# Substitutions in a nanobody against a toprim domain protein

The target is a toprim domain-containing protein from Bacilli, possibly just one domain of it.

Target sequence: LSVKRHLHFCSICGNITEEDPCEICRNLSRDGSVILVVEEPKDVMAMEKMREYHGLYHVLHGVLSPMEGTGPEDINISSLLQRLHDAEVKEVIIPTNATT

Starting nanobody: QVQLVESGGGSVQAGGSLRLSCAASGVTVGKYPMGWFRQAPGKQREFVAAIHSYRDYAYYADSVKGRFTITRDNAKNTMYLQMDSLKPEDTAVYYCNANIRRSDSPLESYWGQGTQVTVSS

The two are predicted to dock like this:
Amino acid sequence: LSVKRHLHFCSICGNITEEDPCEICRNLSRDGSVILVVEEPKDVMAMEKMREYHGLYHVLHGVLSPMEGTGPEDINISSLLQRLHDAEVKEVIIPTNATT
Amino acid sequence: QVQLVESGGGSVQAGGSLRLSCAASGVTVGKYPMGWFRQAPGKQREFVAAIHSYRDYAYYADSVKGRFTITRDNAKNTMYLQMDSLKPEDTAVYYCNANIRRSDSPLESYWGQGTQVTVSS
């Protein structure tokens, strides 16, 4: 049986990956008590290029927008809430007003 | 103080089975990702299996997938590695690991002292 890996969304954080969990979530040396919430997988790549962040990510695949009718159930929030319930998370970082 | 203690190692013939245990104290096993690593003589330590706190999602190195099963028993505060269809290349010292940040402390890596697994052909 020849098995080829292909792109999909990480079962834990929603990042785009050929692994499951992605290379970030599977890395036990990362600080799992800190989660940086981002809108899209490209934001993970941008932050990782700076090589300064050592926590985990959560990818929403969208933006909360009451004006456009986008609520929490329309983006990847329920899995974030389950992660916060299941794990000892001490810090959730939600960037505002710009990419930082 | 966090302590991890492995047990269950031993000698078996190829095709046999062993079950490793990692008993934890000073920490709640279910709240942190935990893993098994192994190191054969003259080789670097390699990842074997892990269990994530998120819904106890288990994942494995390709070399053991389908043969090893990682589980955790929160009532006993113990993680397990069931190893079936063992091969001589599985011979190594097996370590359990957790990386934990308590209160205001830095992230710290905790390792057990290891348990020897020997698989003869």

Numbering is sequential along each chain, with no antibody scheme. The target's site combines loop residues, including hydrophobic I12, P21 and L28 and acidic D20, D31 and E88, with helical residues around R26 and Q82 to D86. All structures and outcomes are computed, and none has experimental confirmation.

Each round is compared with the working design, the best so far.

## Round 1: R55H

Binder R55, in CDR2, packs against target Q82 and hydrogen-bonds through its backbone to target D86. R55H is predicted to reduce affinity sharply and is dropped. No reliable pose emerges; histidine may lack the reach or charge that suits this spot.

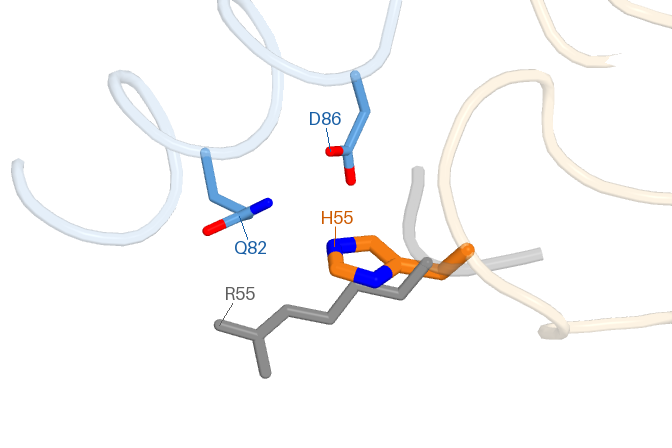
R55H overlaid on the earlier pose near target Q82 and D86, with the old side chain gray, the new orange and target residues blue. The close-ups each come from a single predicted structure, whose polar contacts are dashed; the discussion ignores those that don't recur across predictions.

## Round 2: R102L and S103G

Both CDR3 residues only graze target K90. Predicted binding is much better, and this becomes the working design. L102 has no stable contact, G103 still grazes K90, and binder K31 gains packing against target E88. Removing positive charge near a lysine or freeing the loop might help, but the contacts explain little.

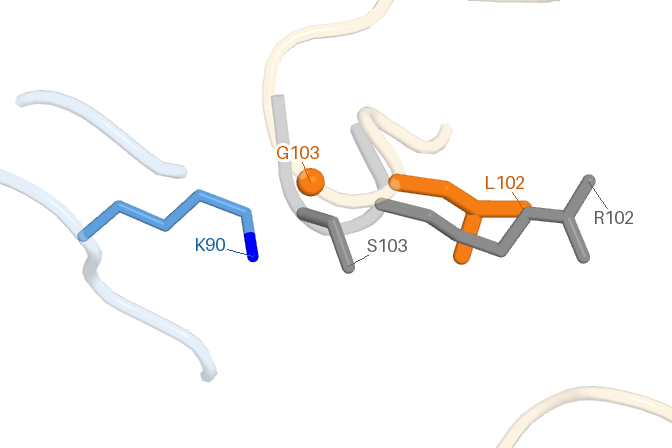
R102L and S103G near target K90.

## Round 3: R55G

Binder R55 still meets target Q82 and D86. Glycine here yields a far looser predicted binder and is discarded. G55 hardly reaches D86, while binder Y57 loses target D20 and gains I12. Arginine may help hold CDR2 in position.

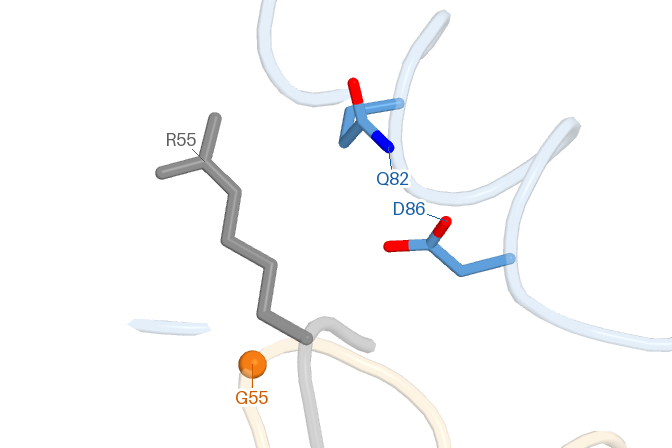
R55G near target Q82 and D86.

## Round 4: Y59A

Binder Y59, in CDR2, lies against target P21 and R26 and hydrogen-bonds to the R26 backbone. Y59A lowers predicted affinity greatly and is dropped. Alanine touches both residues without that bond, and binder R55 and Y57 lose hydrogen bonds too. A methyl group probably cannot brace the loop as a ring does.

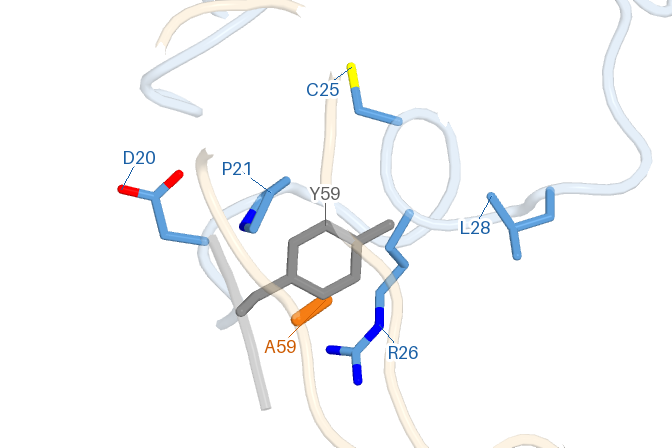
Y59A near target P21 and R26.

## Round 5: S53A and Y54N

In CDR2, S53 touches target A87, and Y54 packs against target I12, Q82 and R83. Predicted binding is much worse, so neither is kept. The pose is uncertain. Lost aromatic surface is a plausible cause, though the substitutions are not separated.

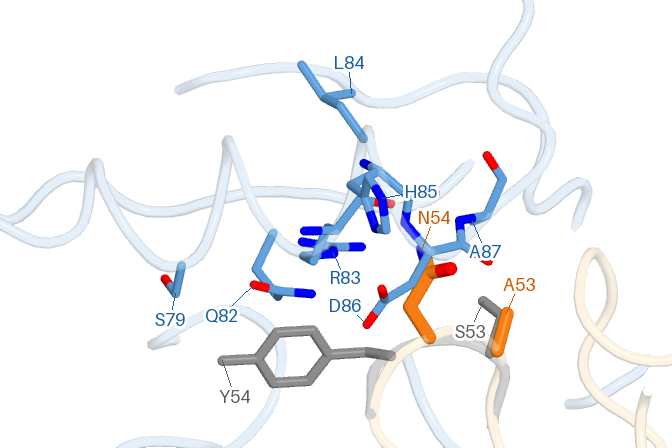
S53A and Y54N overlaid on the earlier pose near target Q82, R83 and A87.

## Round 6: S53L and Y57L

Binder S53 meets target A87, while Y57 covers target S11, D20 and P21 and hydrogen-bonds to D20. The pair yields a far looser predicted binder and is discarded. With no dependable pose, crowding at 53 and loss of the ring at 57 both remain possible explanations.

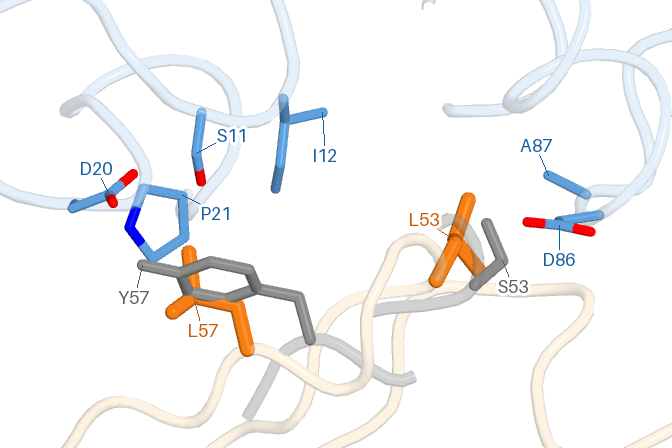
S53L and Y57L near target D20, P21 and A87.

## Round 7: Y59V

Binder Y59 rests on target P21 and R26. Y59V is expected to reduce affinity steeply and is dropped. The complex cannot be modelled reliably. Valine, like alanine, is nonpolar but short, suggesting that hydrophobicity alone is insufficient.

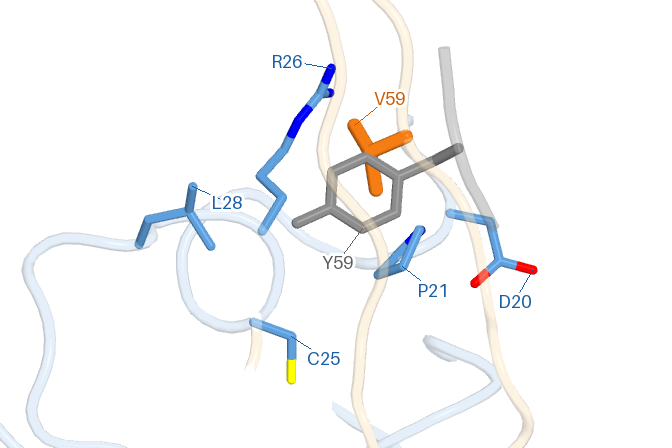
Y59V near target P21 and R26.

## Round 8: Y54F and L107A

Binder Y54 contacts target I12, Q82 and R83, and L107 in CDR3 packs against target D31. Computed binding is much worse, and neither is retained. Without a trustworthy pose, the missing hydroxyl cannot be distinguished from the shortened leucine as the cause.

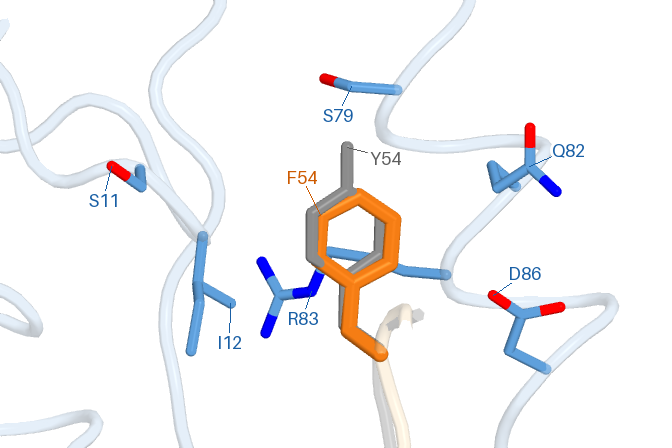
Y54F near target I12, Q82 and R83.

## Round 9: S53T

Binder S53 sits against target A87. S53T yields a binder predicted to be about equivalent, so serine stays. Threonine adds contact with target D86, while binder K31 loses its packing on target E88. One extra methyl group apparently fits without net benefit.

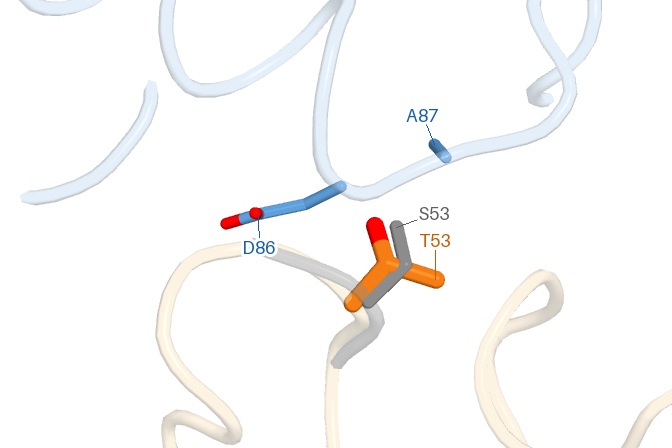
S53T near target D86 and A87.

## Round 10: Y54R

Binder Y54 bridges target I12 and the helix bearing Q82 and R83. Y54R reduces predicted affinity severely and is dropped. No convincing pose results. Arginine may pack less well than the ring and repel target R83.

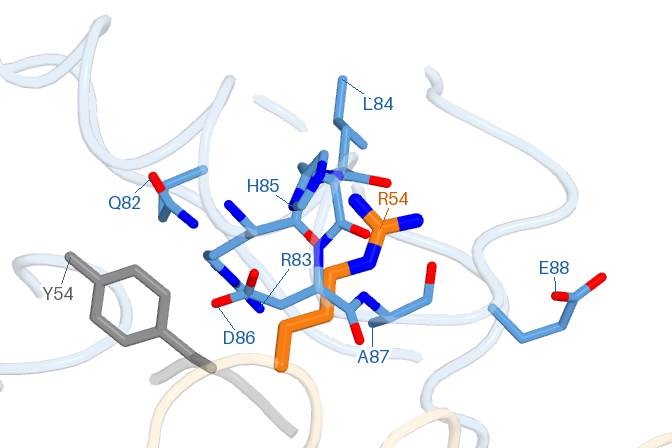
Y54R overlaid on the earlier pose near target Q82 and R83.

## Round 11: P33R

Binder P33, in CDR1, only brushes target L28. Predicted binding is better, and R33 joins the working design. It hydrogen-bonds to the backbone of target C25, N27 and R30 and packs against target L28 and L56, while binder Y57 gains target I12. Arginine's reach and multiple donors plausibly suit backbone carbonyls, although removing proline may also matter.

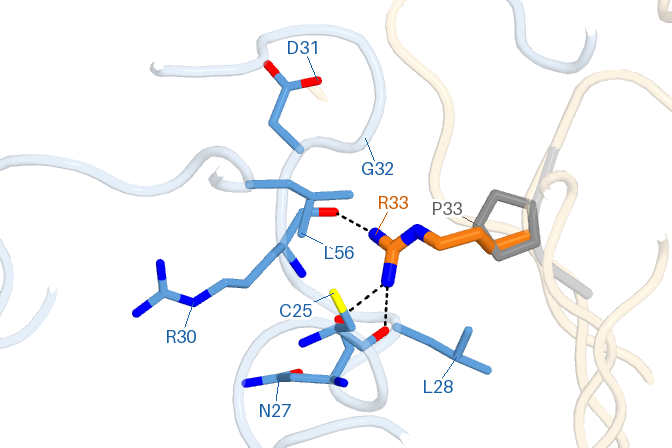
P33R near target C25, N27, L28, R30 and L56.

## Round 12: Y32D and Y54F

Binder Y32, in CDR1, packs against target E88, and Y54 against target I12, Q82 and R83. Together the substitutions yield a much looser predicted binder and are discarded. F54 keeps its packing, but D32 places negative charge beside E88, and binder R55 loses its contacts. Repulsion is plausible, yet both variants containing Y54F fare poorly, so the hydroxyl may matter too.

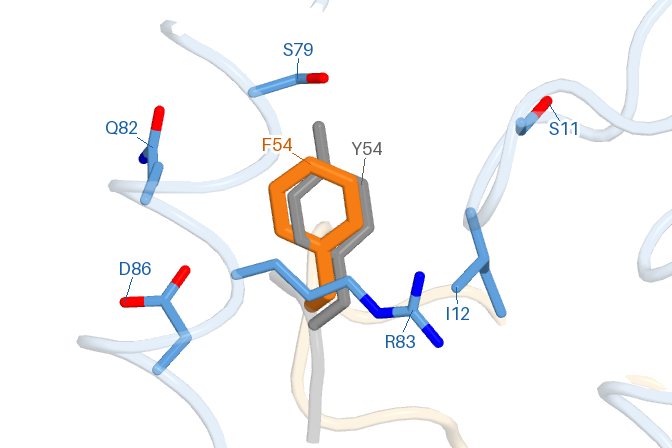
Y54F near target I12, Q82 and R83.

## Round 13: R101L and L107Y

In CDR3, R101 forms a salt bridge with target D31 and a hydrogen bond to target S33, while L107 packs against D31. The pair is predicted to cut affinity sharply and is dropped. Y107 still meets D31, but L101 merely packs against target S33 and K90. Losing the charge pair probably contributes.

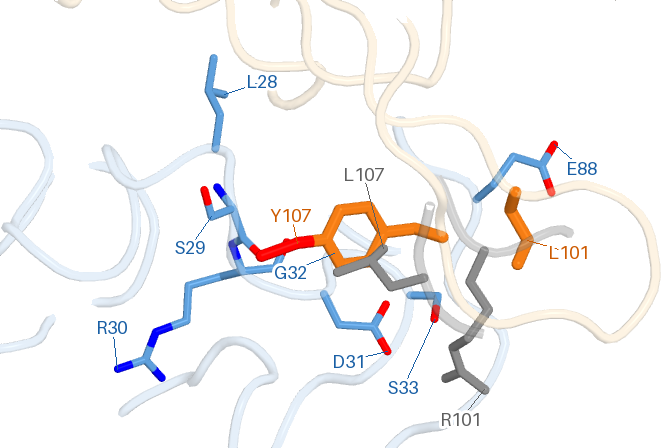
R101L and L107Y near target D31 and S33.

## Round 14: R33G and S53P

Binder R33 bonds to the backbone of target C25, N27 and R30 and packs against L28 and L56; binder S53 touches target A87. Modelled binding is better, and both enter the working design. G33 only skims L28, and P53 keeps A87, so the contacts do not explain the gain. Proline might stiffen CDR2 favorably, but neither substitution is tested alone.

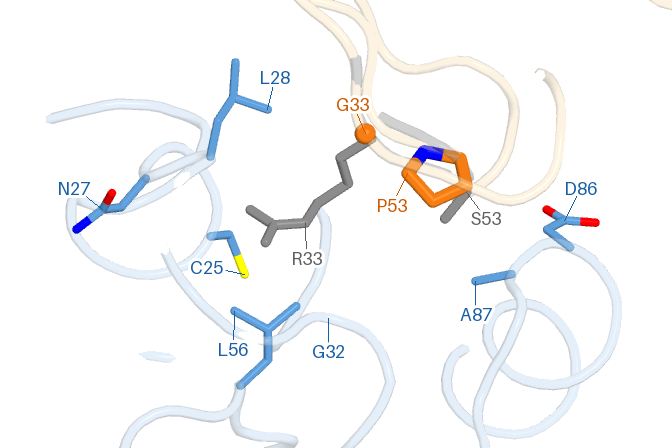
R33G and S53P near target L28 and A87.

## Round 15: N99M and R101N

In CDR3, N99 packs against target L28 and hydrogen-bonds to its backbone, while R101 engages target D31 and S33. The pair yields a far looser predicted binder and is discarded. The pose is unresolved, but methionine cannot replace the side-chain hydrogen bonding of asparagine, and N101 has no charge to offer D31.

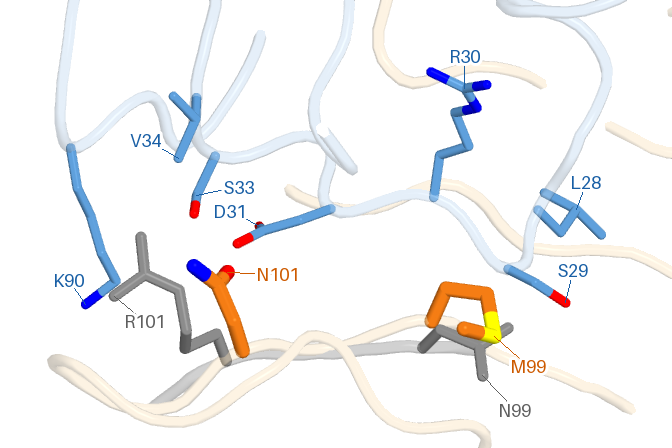
N99M and R101N overlaid on the earlier pose near target L28, D31 and S33.

## Round 16: P53R and G103D

Binder P53 contacts target A87, and G103 is marginally near target K90. Predicted affinity falls greatly, so neither is kept. No reliable pose shows why. Arginine may crowd position 53, or aspartate may restrict CDR3.

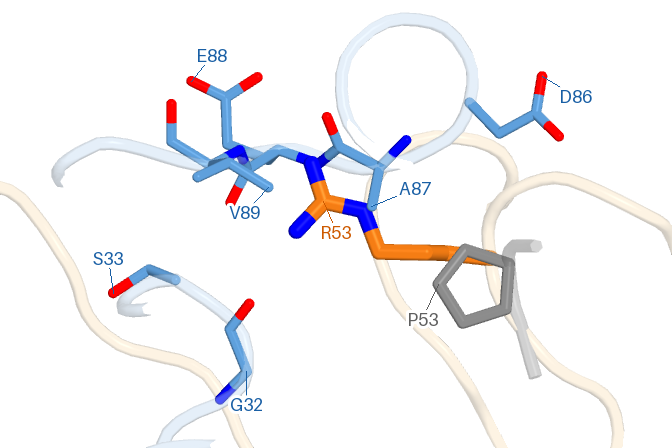
P53R overlaid on the earlier pose near target D86, A87 and E88.

## Round 17: G30Y and N97P

Binder G30 in CDR1 grazes target D86, and N97 in CDR3 grazes target L28. Computed binding is much worse, and both are dropped. Y30 remains peripheral, P97 has no lasting contact, and binder N99 loses its packing on L28. Either substitution could distort a loop.

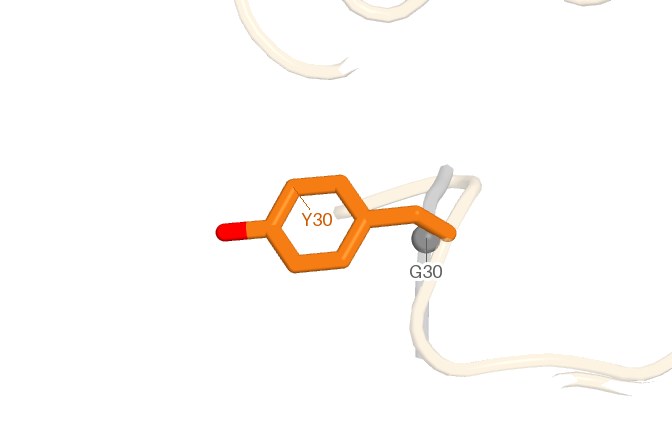
G30Y, with no target residue close enough to draw.

## Round 18: Y57F and Y59F

Binder Y57 covers target S11, I12, D20 and P21, and Y59 covers target P21 and R26; they hydrogen-bond to D20 and the R26 backbone, respectively. The pair yields roughly equivalent predicted binding, so the tyrosines stay. Both phenylalanines keep the packing without those bonds, suggesting that the rings matter more than the hydroxyls.

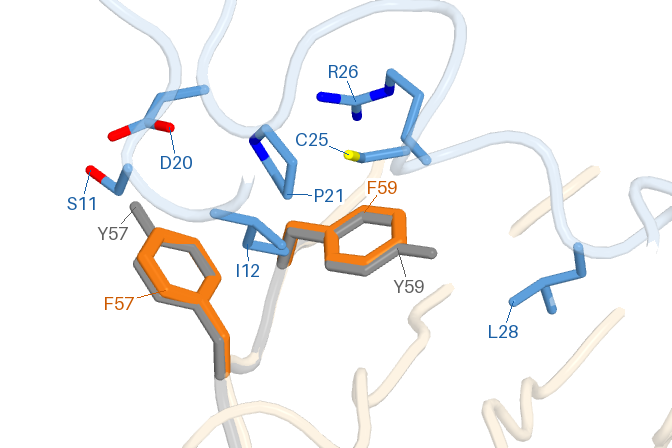
Y57F and Y59F near target I12, D20, P21 and R26.

## What the target wants from a binder

The best design, from round 14, carries P33G, S53P, R102L and S103G. It is predicted to bind far better than the starting nanobody, with a confidently modelled interface.

Final sequence: QVQLVESGGGSVQAGGSLRLSCAASGVTVGKYGMGWFRQAPGKQREFVAAIHPYRDYAYYADSVKGRFTITRDNAKNTMYLQMDSLKPEDTAVYYCNANIRLGDSPLESYWGQGTQVTVSS

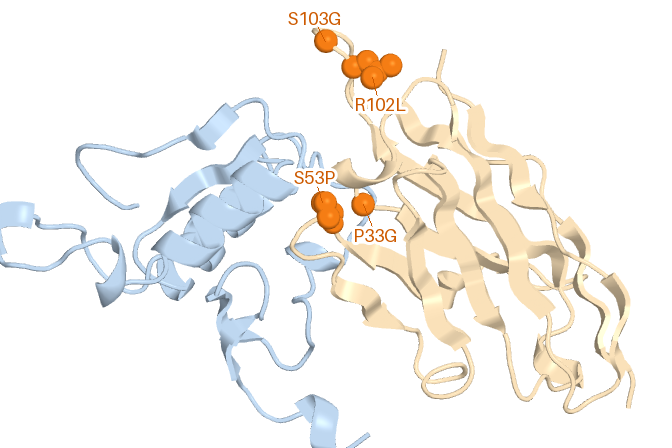
The final complex, target pale blue and binder pale orange, with side chains that differ from the start as orange spheres.

The predictions favor an aromatic CDR2: tyrosine at 54 against target I12, Q82 and R83, and tyrosine or phenylalanine at 57 and 59 around target P21. Arginine is preferred at 55, although its only final contact is through the backbone. Position 53 accepts compact serine, threonine or proline.

Elsewhere, binder K31 and Y32 meet target E88, F37, A50 and N99 surround target L28, and positively charged R101 pairs with target D31 beside binder L107. Evidence for keeping Y32, N99, R101 and L107 comes only from paired substitutions, and K31, F37 and A50 are untested. G33 with P53, and L102 with G103, are favored as pairs despite making few contacts.

The predictions argue against short aliphatic residues at 59, arginine at 54, and histidine or glycine at 55. More tentatively, they discourage bulk at 53, negative charge at 32 and loss of the positive charge at 101.